# Interface edits in a nanobody designed against HlyC

The target is the protein-lysine myristoyltransferase HlyC from Escherichia coli.

Target sequence: MNRNNPLEVLGHVSWLWASSPLHRNWPVSLFAINVLPAIRANQYALLTRDNYPVAYCSWANLSLENEIKYLNDVTSLVAEDWTSGDRKWFIVWIAPFGDNGALYKYMRKKFPDELFRAIRVDPKTHVGKVSEFHGGKIDKQLANKIFKQYHHELITEVKNKSDFNFSLTG

Starting nanobody (VHH), numbered sequentially along the chain: EVQLVESGGGLVQPGRSLTLSCAASGSSVLGAVMGWYRQAPGKQRELVAAIFLFSANYADSVKGRFTISRDNAKNSIYLQMNSLRPEDTALYYCARRNVLDEDYGYWGQGTQVTVSS

Co-folded model of the target and the binder:
Amino acid sequence: MNRNNPLEVLGHVSWLWASSPLHRNWPVSLFAINVLPAIRANQYALLTRDNYPVAYCSWANLSLENEIKYLNDVTSLVAEDWTSGDRKWFIVWIAPFGDNGALYKYMRKKFPDELFRAIRVDPKTHVGKVSEFHGGKIDKQLANKIFKQYHHELITEVKNKSDFNFSLTG
Amino acid sequence: EVQLVESGGGLVQPGRSLTLSCAASGSSVLGAVMGWYRQAPGKQRELVAAIFLFSANYADSVKGRFTISRDNAKNSIYLQMNSLRPEDTALYYCARRNVLDEDYGYWGQGTQVTVSS
Repeated sequence: MNRNNPLEVLGHVSWLWASSPLHRNWPVSLFAINVLPAIRANQYALLTRDNYPVAYCSWANLSLENEIKYLNDVTSLVAEDWTSGDRKWFIVWIAPFGDNGALYKYMRKKFPDELFRAIRVDPKTHVGKVSEFHGGKIDKQLANKIFKQYHHELITEVKNKSDFNFSLTG
Repeated sequence: EVQLVESGGGLVQPGRSLTLSCAASGSSVLGAVMGWYRQAPGKQRELVAAIFLFSANYADSVKGRFTISRDNAKNSIYLQMNSLRPEDTALYYCARRNVLDEDYGYWGQGTQVTVSS
């Protein structure tokens, strides 16, 4: 299904979007910015069961600069940004019928040596939080070490830029 | 440079309503965690309401009375405060946080809300 008919892929993703309580009320513009670049770049996975879509994810390959842009504003990426570097981020992850485990296993096998991050809404704090994913061939302790290095890089780069006001209310 | 400017505070009688506004510049309000916080004298600053994308959350003390909203065209967030009570008296702050770390955010100067008869 990762193939030659973008409209067919879009139809399958639209079905999943409409079936997702999280996504079904999002404006079409967010669908466009989060899905169309993935299809164009062929940076997505679509799982089907009996010819029905059951799970979808898409990812961007970001430069450090675009990672910071994305963390500052999750709506900020333009199509060209999705292929700007080698830092992988899931942008969309949908499995509305209980197939999250299947998608997870599929992606660990498809990218056995890769690390991804994702932004999600933390259900307890209702703020955005970075989630971590590692491929099936990477040891968990090694993955955790590399993710800590990525976090340190991002914090250092953020502190070096003049755009942040850390608020003086503390 | 990100700036947040709150407005709409004032002195009101119990049971009345106010709408607070926060105009943001230098960054979009849609793609970030936006929130209203308040601090009463002698108390710690507390979350009142937060919005991220299309998910909103409220402190238990304001559920059903307060509503957070966002206007992307005006790059602003609002807090509609209904059925105001004396214990809602506080300095109310607008905040913008990125998802990187809760310690890295932007805060306005605050707008005073005083509820008294």

All structures and binding effects described here are computed predictions, not experimental results.

## 1. N98R

The edit replaces binder N98, a CDR3 residue that only grazes target L71, N72 and F164. Predicted binding is essentially unchanged, and the starting design remains the parent. The longer arginine rests against target L71 and N72, but binder V33 and L53 lose contacts, which may offset the gain.

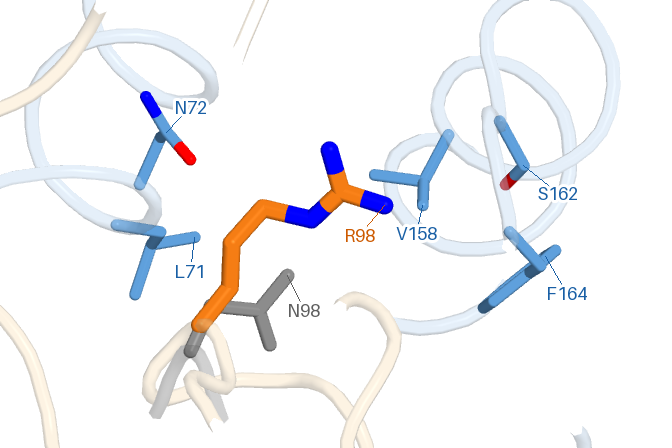
N98R beside target L71, N72 and F164, with the old side chain gray, the new one orange and target residues blue. Only one of the repeated predictions is pictured each time, with dashes for its possible hydrogen bonds; the text follows the consensus of the predictions, so the two can differ.

## 2. A32G+G105A

Binder A32 in CDR1 and G105 in CDR3 make marginal contact with target N72 and F166, respectively. The variant is neither a better nor a poorer predicted binder and is not kept. G32 stays near target N72 and A105 brushes target N165, suggesting that a methyl group matters little at these loosely engaged sites.

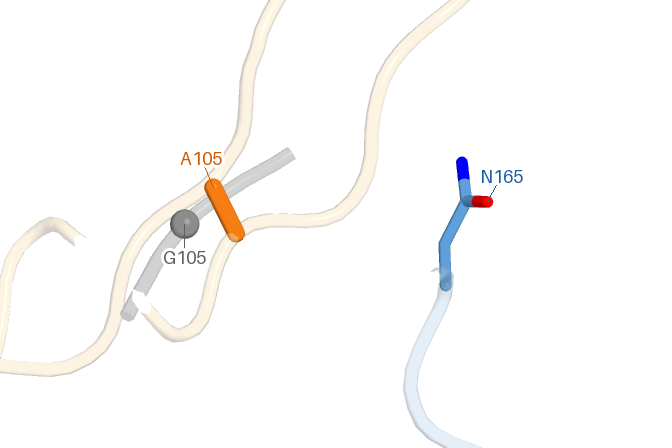
G105A shown with target N165.

## 3. G31N+V99W+Y106A

In the parent, binder G31 (CDR1) and V99 (CDR3) form main-chain hydrogen bonds with target V74 and L71, respectively, and V99 lies against target I119 and G128. Binder Y106 (CDR3) contacts target D163 and F164 and bonds to the D163 backbone. The edits are predicted to destabilize the complex severely and are discarded.

No reliable binding arrangement emerges. Lost glycine flexibility, crowding by tryptophan and removal of the tyrosine ring are all plausible causes that this variant cannot separate.

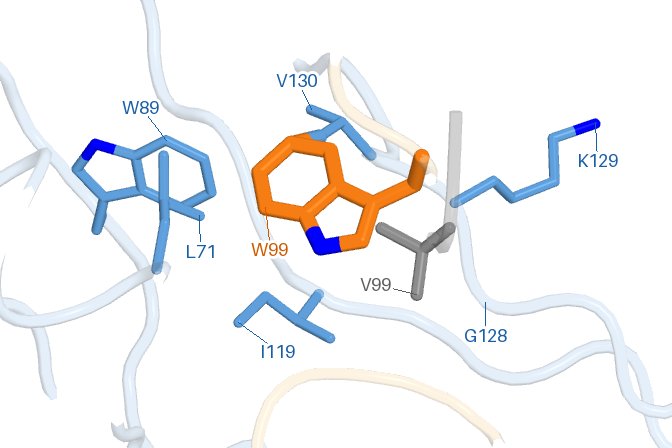
V99W near target L71, I119 and G128, with the parent superimposed on the variant's pose.

## 4. S28T+A32N

Both edits fall in CDR1, where binder S28 skims target D73 and binder A32 skims target N72. Predicted binding stays level, so the parent is retained. T28 now contacts and hydrogen-bonds to target D73, while N32 bonds to the target N72 backbone. Binder F52, however, loses target I119 and G128, so the polar gains may be balanced by lost packing.

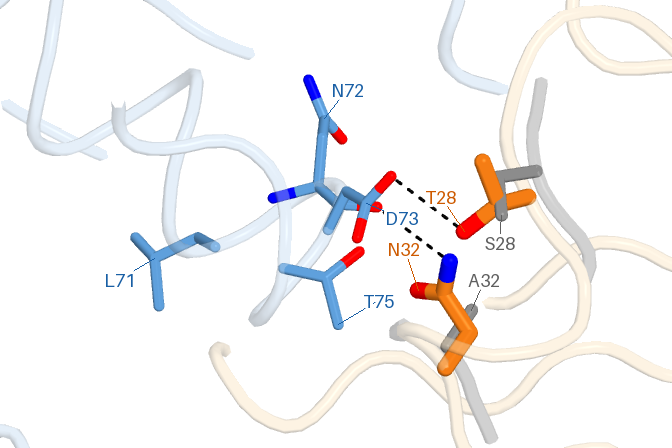
S28T+A32N beside target L71, N72, D73 and T75.

## 5. L30H+A32T+G105Q

Binder L30 in CDR1 rests on target T75, while binder A32 and G105 scarcely reach target N72 and F166. This variant is a slightly better predicted binder and becomes the parent.

H30 keeps the contact with target T75, the branched T32 meets target D73, and Q105 has no consistent partner. The nanobody also shifts: its V33, F52 and S55 engage target H126, while V33 leaves target V127 and F52 leaves target I119 and G128. This new seating may explain the small gain, though no single edit can be credited from this comparison.

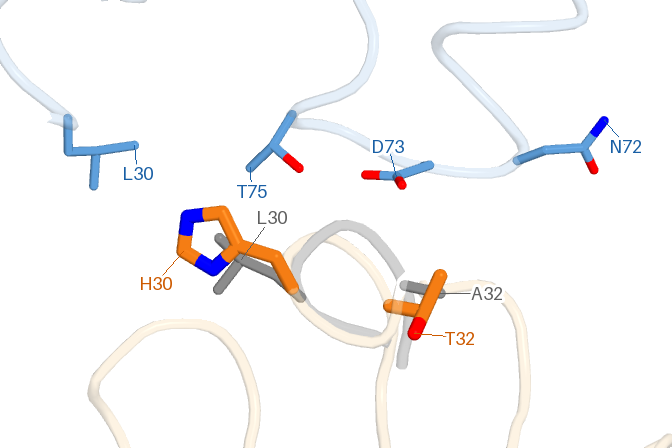
Binder edits L30H+A32T with target L30, N72, D73 and T75.

## 6. T32A+Q105G

These reversions remove binder T32, which contacts target D73, and the unengaged Q105, leaving H30 in place. Predicted binding is reduced, and the parent stands. A32 only grazes target N72, and G105 lies loosely by target F166 and L168. The nanobody shifts, and its V33, F52 and S55 lose their links to target H126, suggesting that at least one replaced residue supports the parent's seating.

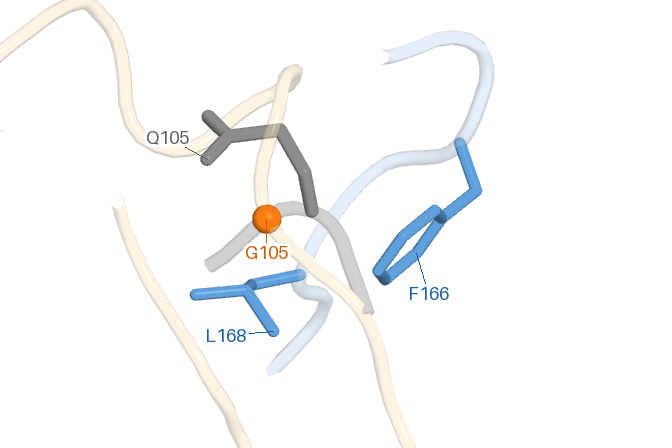
Q105G near target F166 and L168, with the parent superimposed on the variant's pose.

## 7. A50H+S55L

In CDR2, binder A50 lightly touches target H126, whereas binder S55 hydrogen-bonds to H126 and to the target P123 backbone. The pair is predicted to destabilize the complex and is not carried forward.

H50 bonds to the target K124 backbone and presses against T125 and H126. L55 keeps the main-chain bond to target H126 but exchanges serine's other bonds for packing. Elsewhere, binder F54 loses target W26 and binder R96 loses its bond to target N72, so the added bulk may disturb the wider fit.

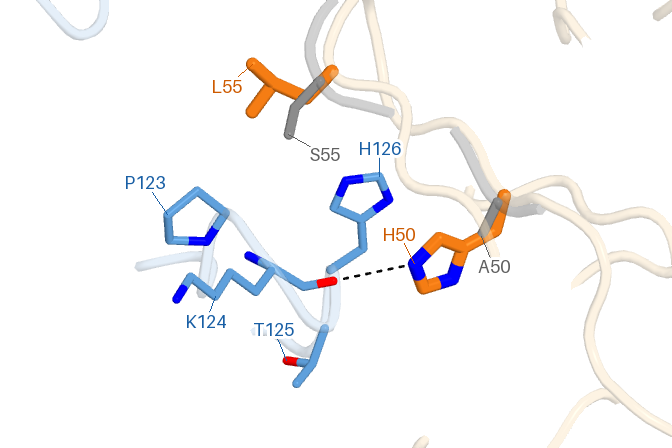
A50H+S55L beside target P123, K124, T125 and H126.

## 8. Q105G

Binder Q105, which has no lasting target contact, reverts to glycine on its own. There is no appreciable change in predicted binding, and the parent keeps Q105. G105 merely brushes target N165. Because this design differs from variant 6 only at position 32, the loss there points to T32A, at least when the binder carries H30.

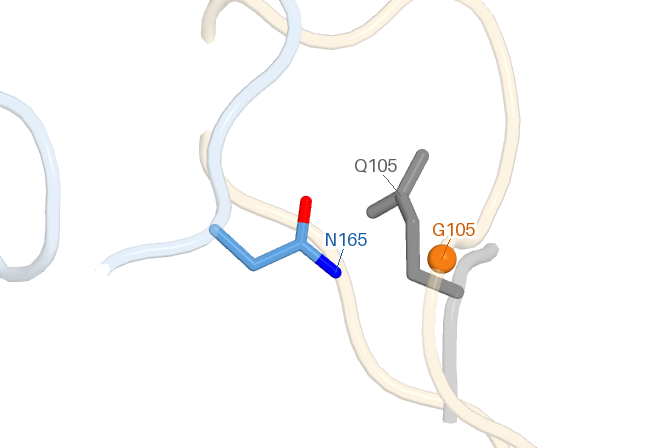
Q105G shown with target N165.

## 9. S55N

Asparagine replaces binder S55, the hydrogen-bond partner of target P123 and H126. The variant is a comparable predicted binder and is not adopted. N55 retains only the main-chain bond to target H126. The serine hydroxyl therefore appears dispensable, which suggests that variant 7 suffers instead from the nonpolar leucine, the bulky H50 or both.

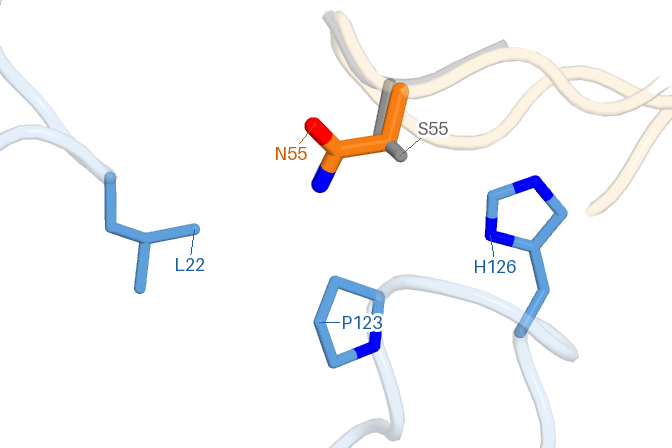
S55N beside target L22, P123 and H126.

## 10. H30L+T32A+Q105A

Binder H30 and T32, which lie against target T75 and D73, return to their starting identities, and the unengaged Q105 becomes alanine. Predicted binding is about the same, leaving the parent in place.

Binder L30 still meets target T75, A32 loses target D73, and the nanobody shifts away from target H126 toward V127 and I119. Unlike variant 6, this design tolerates A32, so the value of threonine seems to depend on context. The contacts do not explain the difference.

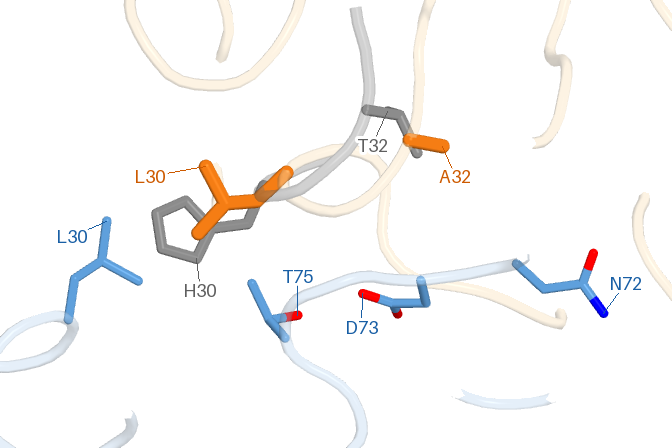
Binder edits H30L+T32A with target L30, N72, D73 and T75.

## 11. L53P+R97W+E102M

Binder L53 in CDR2 sits against target W26. In CDR3, R97 bonds to the backbone of target T125 and H126, and E102 grazes target V127. Predicted binding is sharply reduced, and the edits are dropped.

The nanobody can no longer be placed with confidence. Proline may distort CDR2, and tryptophan is unlikely to reproduce arginine's hydrogen bonding, but neither effect is isolated.

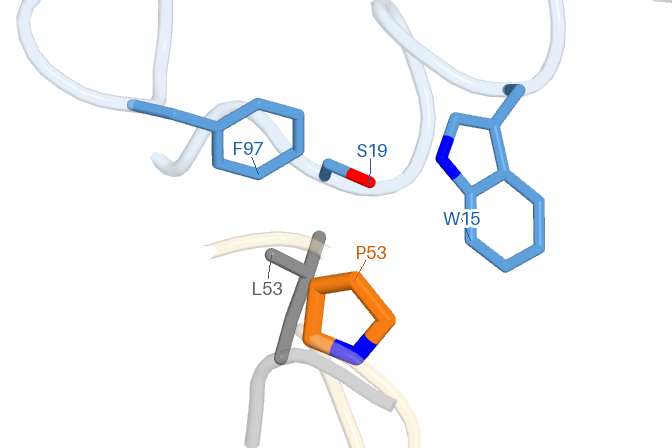
L53P near target W15, S19 and F97, with the parent superimposed on the variant's pose.

## 12. N98R

The edit from variant 1 is applied to the current parent, where binder N98 rests against target N72. It is predicted to stabilize the complex, and this variant becomes the parent.

R98 hydrogen-bonds to target N72 and the N165 backbone while lying along N72 and F166. Binder L100 also gains target L168. Arginine's reach and hydrogen-bond donors probably let it bridge these separate stretches of HlyC, an opportunity that the starting pose apparently does not offer.

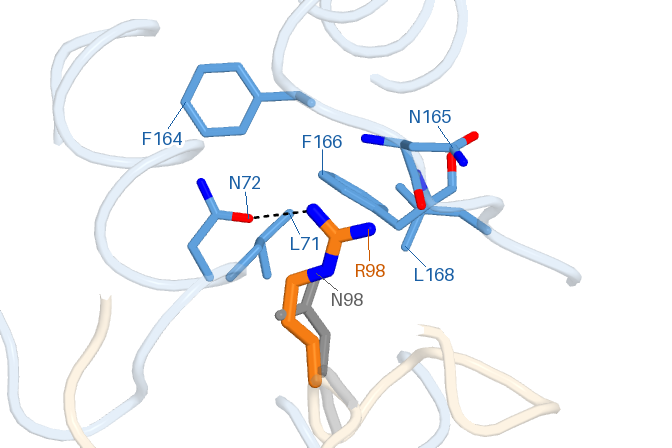
N98R among target N72, N165, F166 and L168.

## 13. S28K+N57K+L100E

Binder S28 skims target D73, and binder N57 in CDR2 bonds to the target K124 backbone. In CDR3, L100 nestles against target G128, K129, V130 and L168. The result is a far poorer predicted binder and is set aside.

With no dependable pose, the cause is uncertain. Glutamate at position 100 would put a charge where leucine supplies nonpolar packing, and binder K57 might be repelled by target K124.

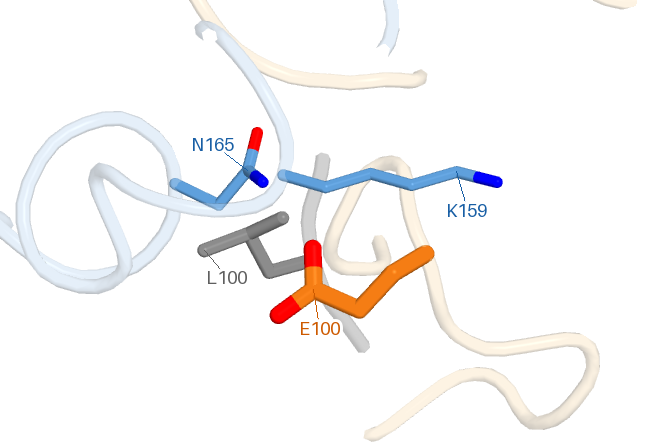
L100E near target K159 and N165, with the parent superimposed on the variant's pose.

## 14. R98P+E102M

Binder R98 links target N72 with N165 and F166, whereas binder E102 has no regular partner. The predicted stability of the complex is little changed, and the parent stays. P98 loses arginine's hydrogen bonds but still touches target N72 and F166, and M102 reaches target V127 and T169. This packing, along with new bonds from binder E1 and G31, may compensate.

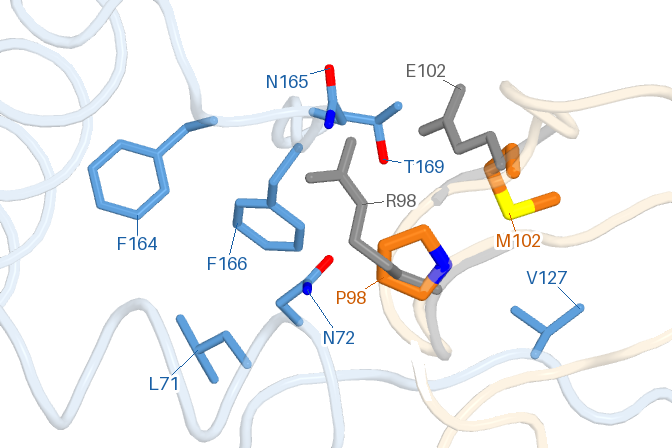
R98P+E102M with target N72, V127, N165, F166 and T169.

## 15. F54V+A56S+R98Q

In CDR2, binder F54 covers target W26, P27 and L30, and binder A56 just reaches target H126. Binder R98 engages target N72, N165 and F166. Together the edits reduce predicted binding, and none is kept.

V54 contacts only target W26, S56 remains peripheral, and Q98 holds target N72 and F166 but lacks the bond to N165. The smaller hydrophobic surface at position 54 and the shorter reach at 98 may both contribute.

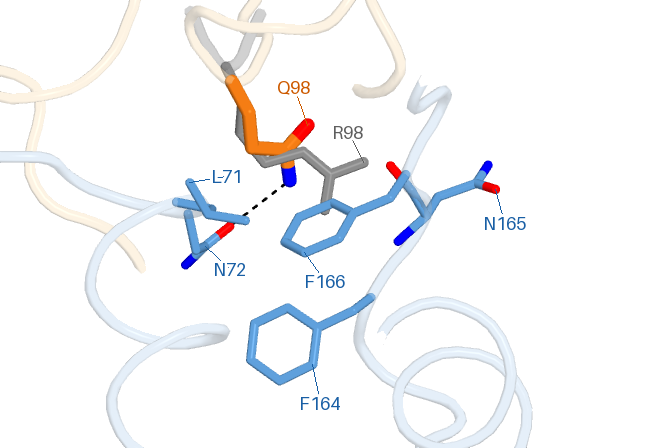
R98Q beside target N72, N165 and F166.

## 16. F54Y+E102M

Tyrosine replaces binder F54, which lies over target W26, P27 and L30, and methionine replaces the unengaged binder E102. Predicted binding is improved, and both edits are carried forward.

Y54 preserves the ring's contacts, while M102 only brushes target N165. Binder G31 gains a main-chain bond to target T75, and binder L100 loses target L168. These modest changes do not clearly explain the gain, which could reflect the added hydroxyl, the removed negative charge or both.

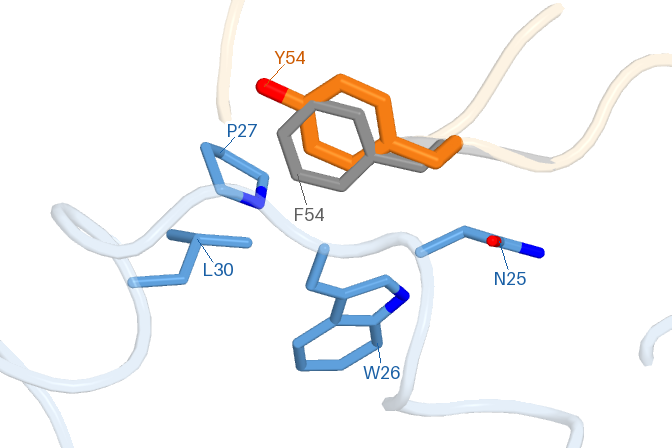
F54Y against target N25, W26, P27 and L30.

## Final design and target preferences

Variant 16 is the best design overall and a far better predicted binder than the starting nanobody. It carries L30H+A32T+F54Y+N98R+E102M+G105Q.

Final sequence: EVQLVESGGGLVQPGRSLTLSCAASGSSVHGTVMGWYRQAPGKQRELVAAIFLYSANYADSVKGRFTISRDNAKNSIYLQMNSLRPEDTALYYCARRRVLDMDYQYWGQGTQVTVSS

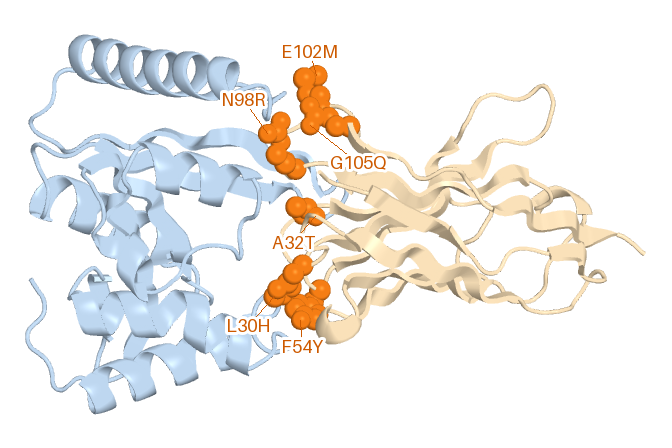
The whole final complex, with the target pale blue, the binder pale orange and side chains that differ from the start as orange spheres.

The predictions favor a binder that combines nonpolar packing with hydrogen bonds to the backbone of HlyC. In CDR2, this means an aromatic residue at 54 over target W26, P27 and L30, supported by the binder's hydrophobic F52 and L53. A small polar residue, serine or asparagine, suits position 55 beside target H126. In CDR1, G31 bonds through its main chain to target V74 and T75, and threonine at 32, against target D73, is preferred to alanine when binder H30 is present.

In CDR3, arginine at 98 is favored beside target N72 once the nanobody has shifted toward target H126, although proline is tolerated together with binder M102. Binder R97 bonds to the backbone of target T125 and H126, while the binder's aliphatic V99 and L100 cover the target strands bearing I119, V121 and V130.

The predictions disfavor enlarging binder positions 50 and 55 together. G31N, L53P, F54V, N57K, R97W, V99W, L100E and Y106A also warrant caution, although each appears only in combination with other edits. Extra hydrogen bonds do not by themselves ensure better predicted binding, and each edit is best judged in the pose its parent adopts.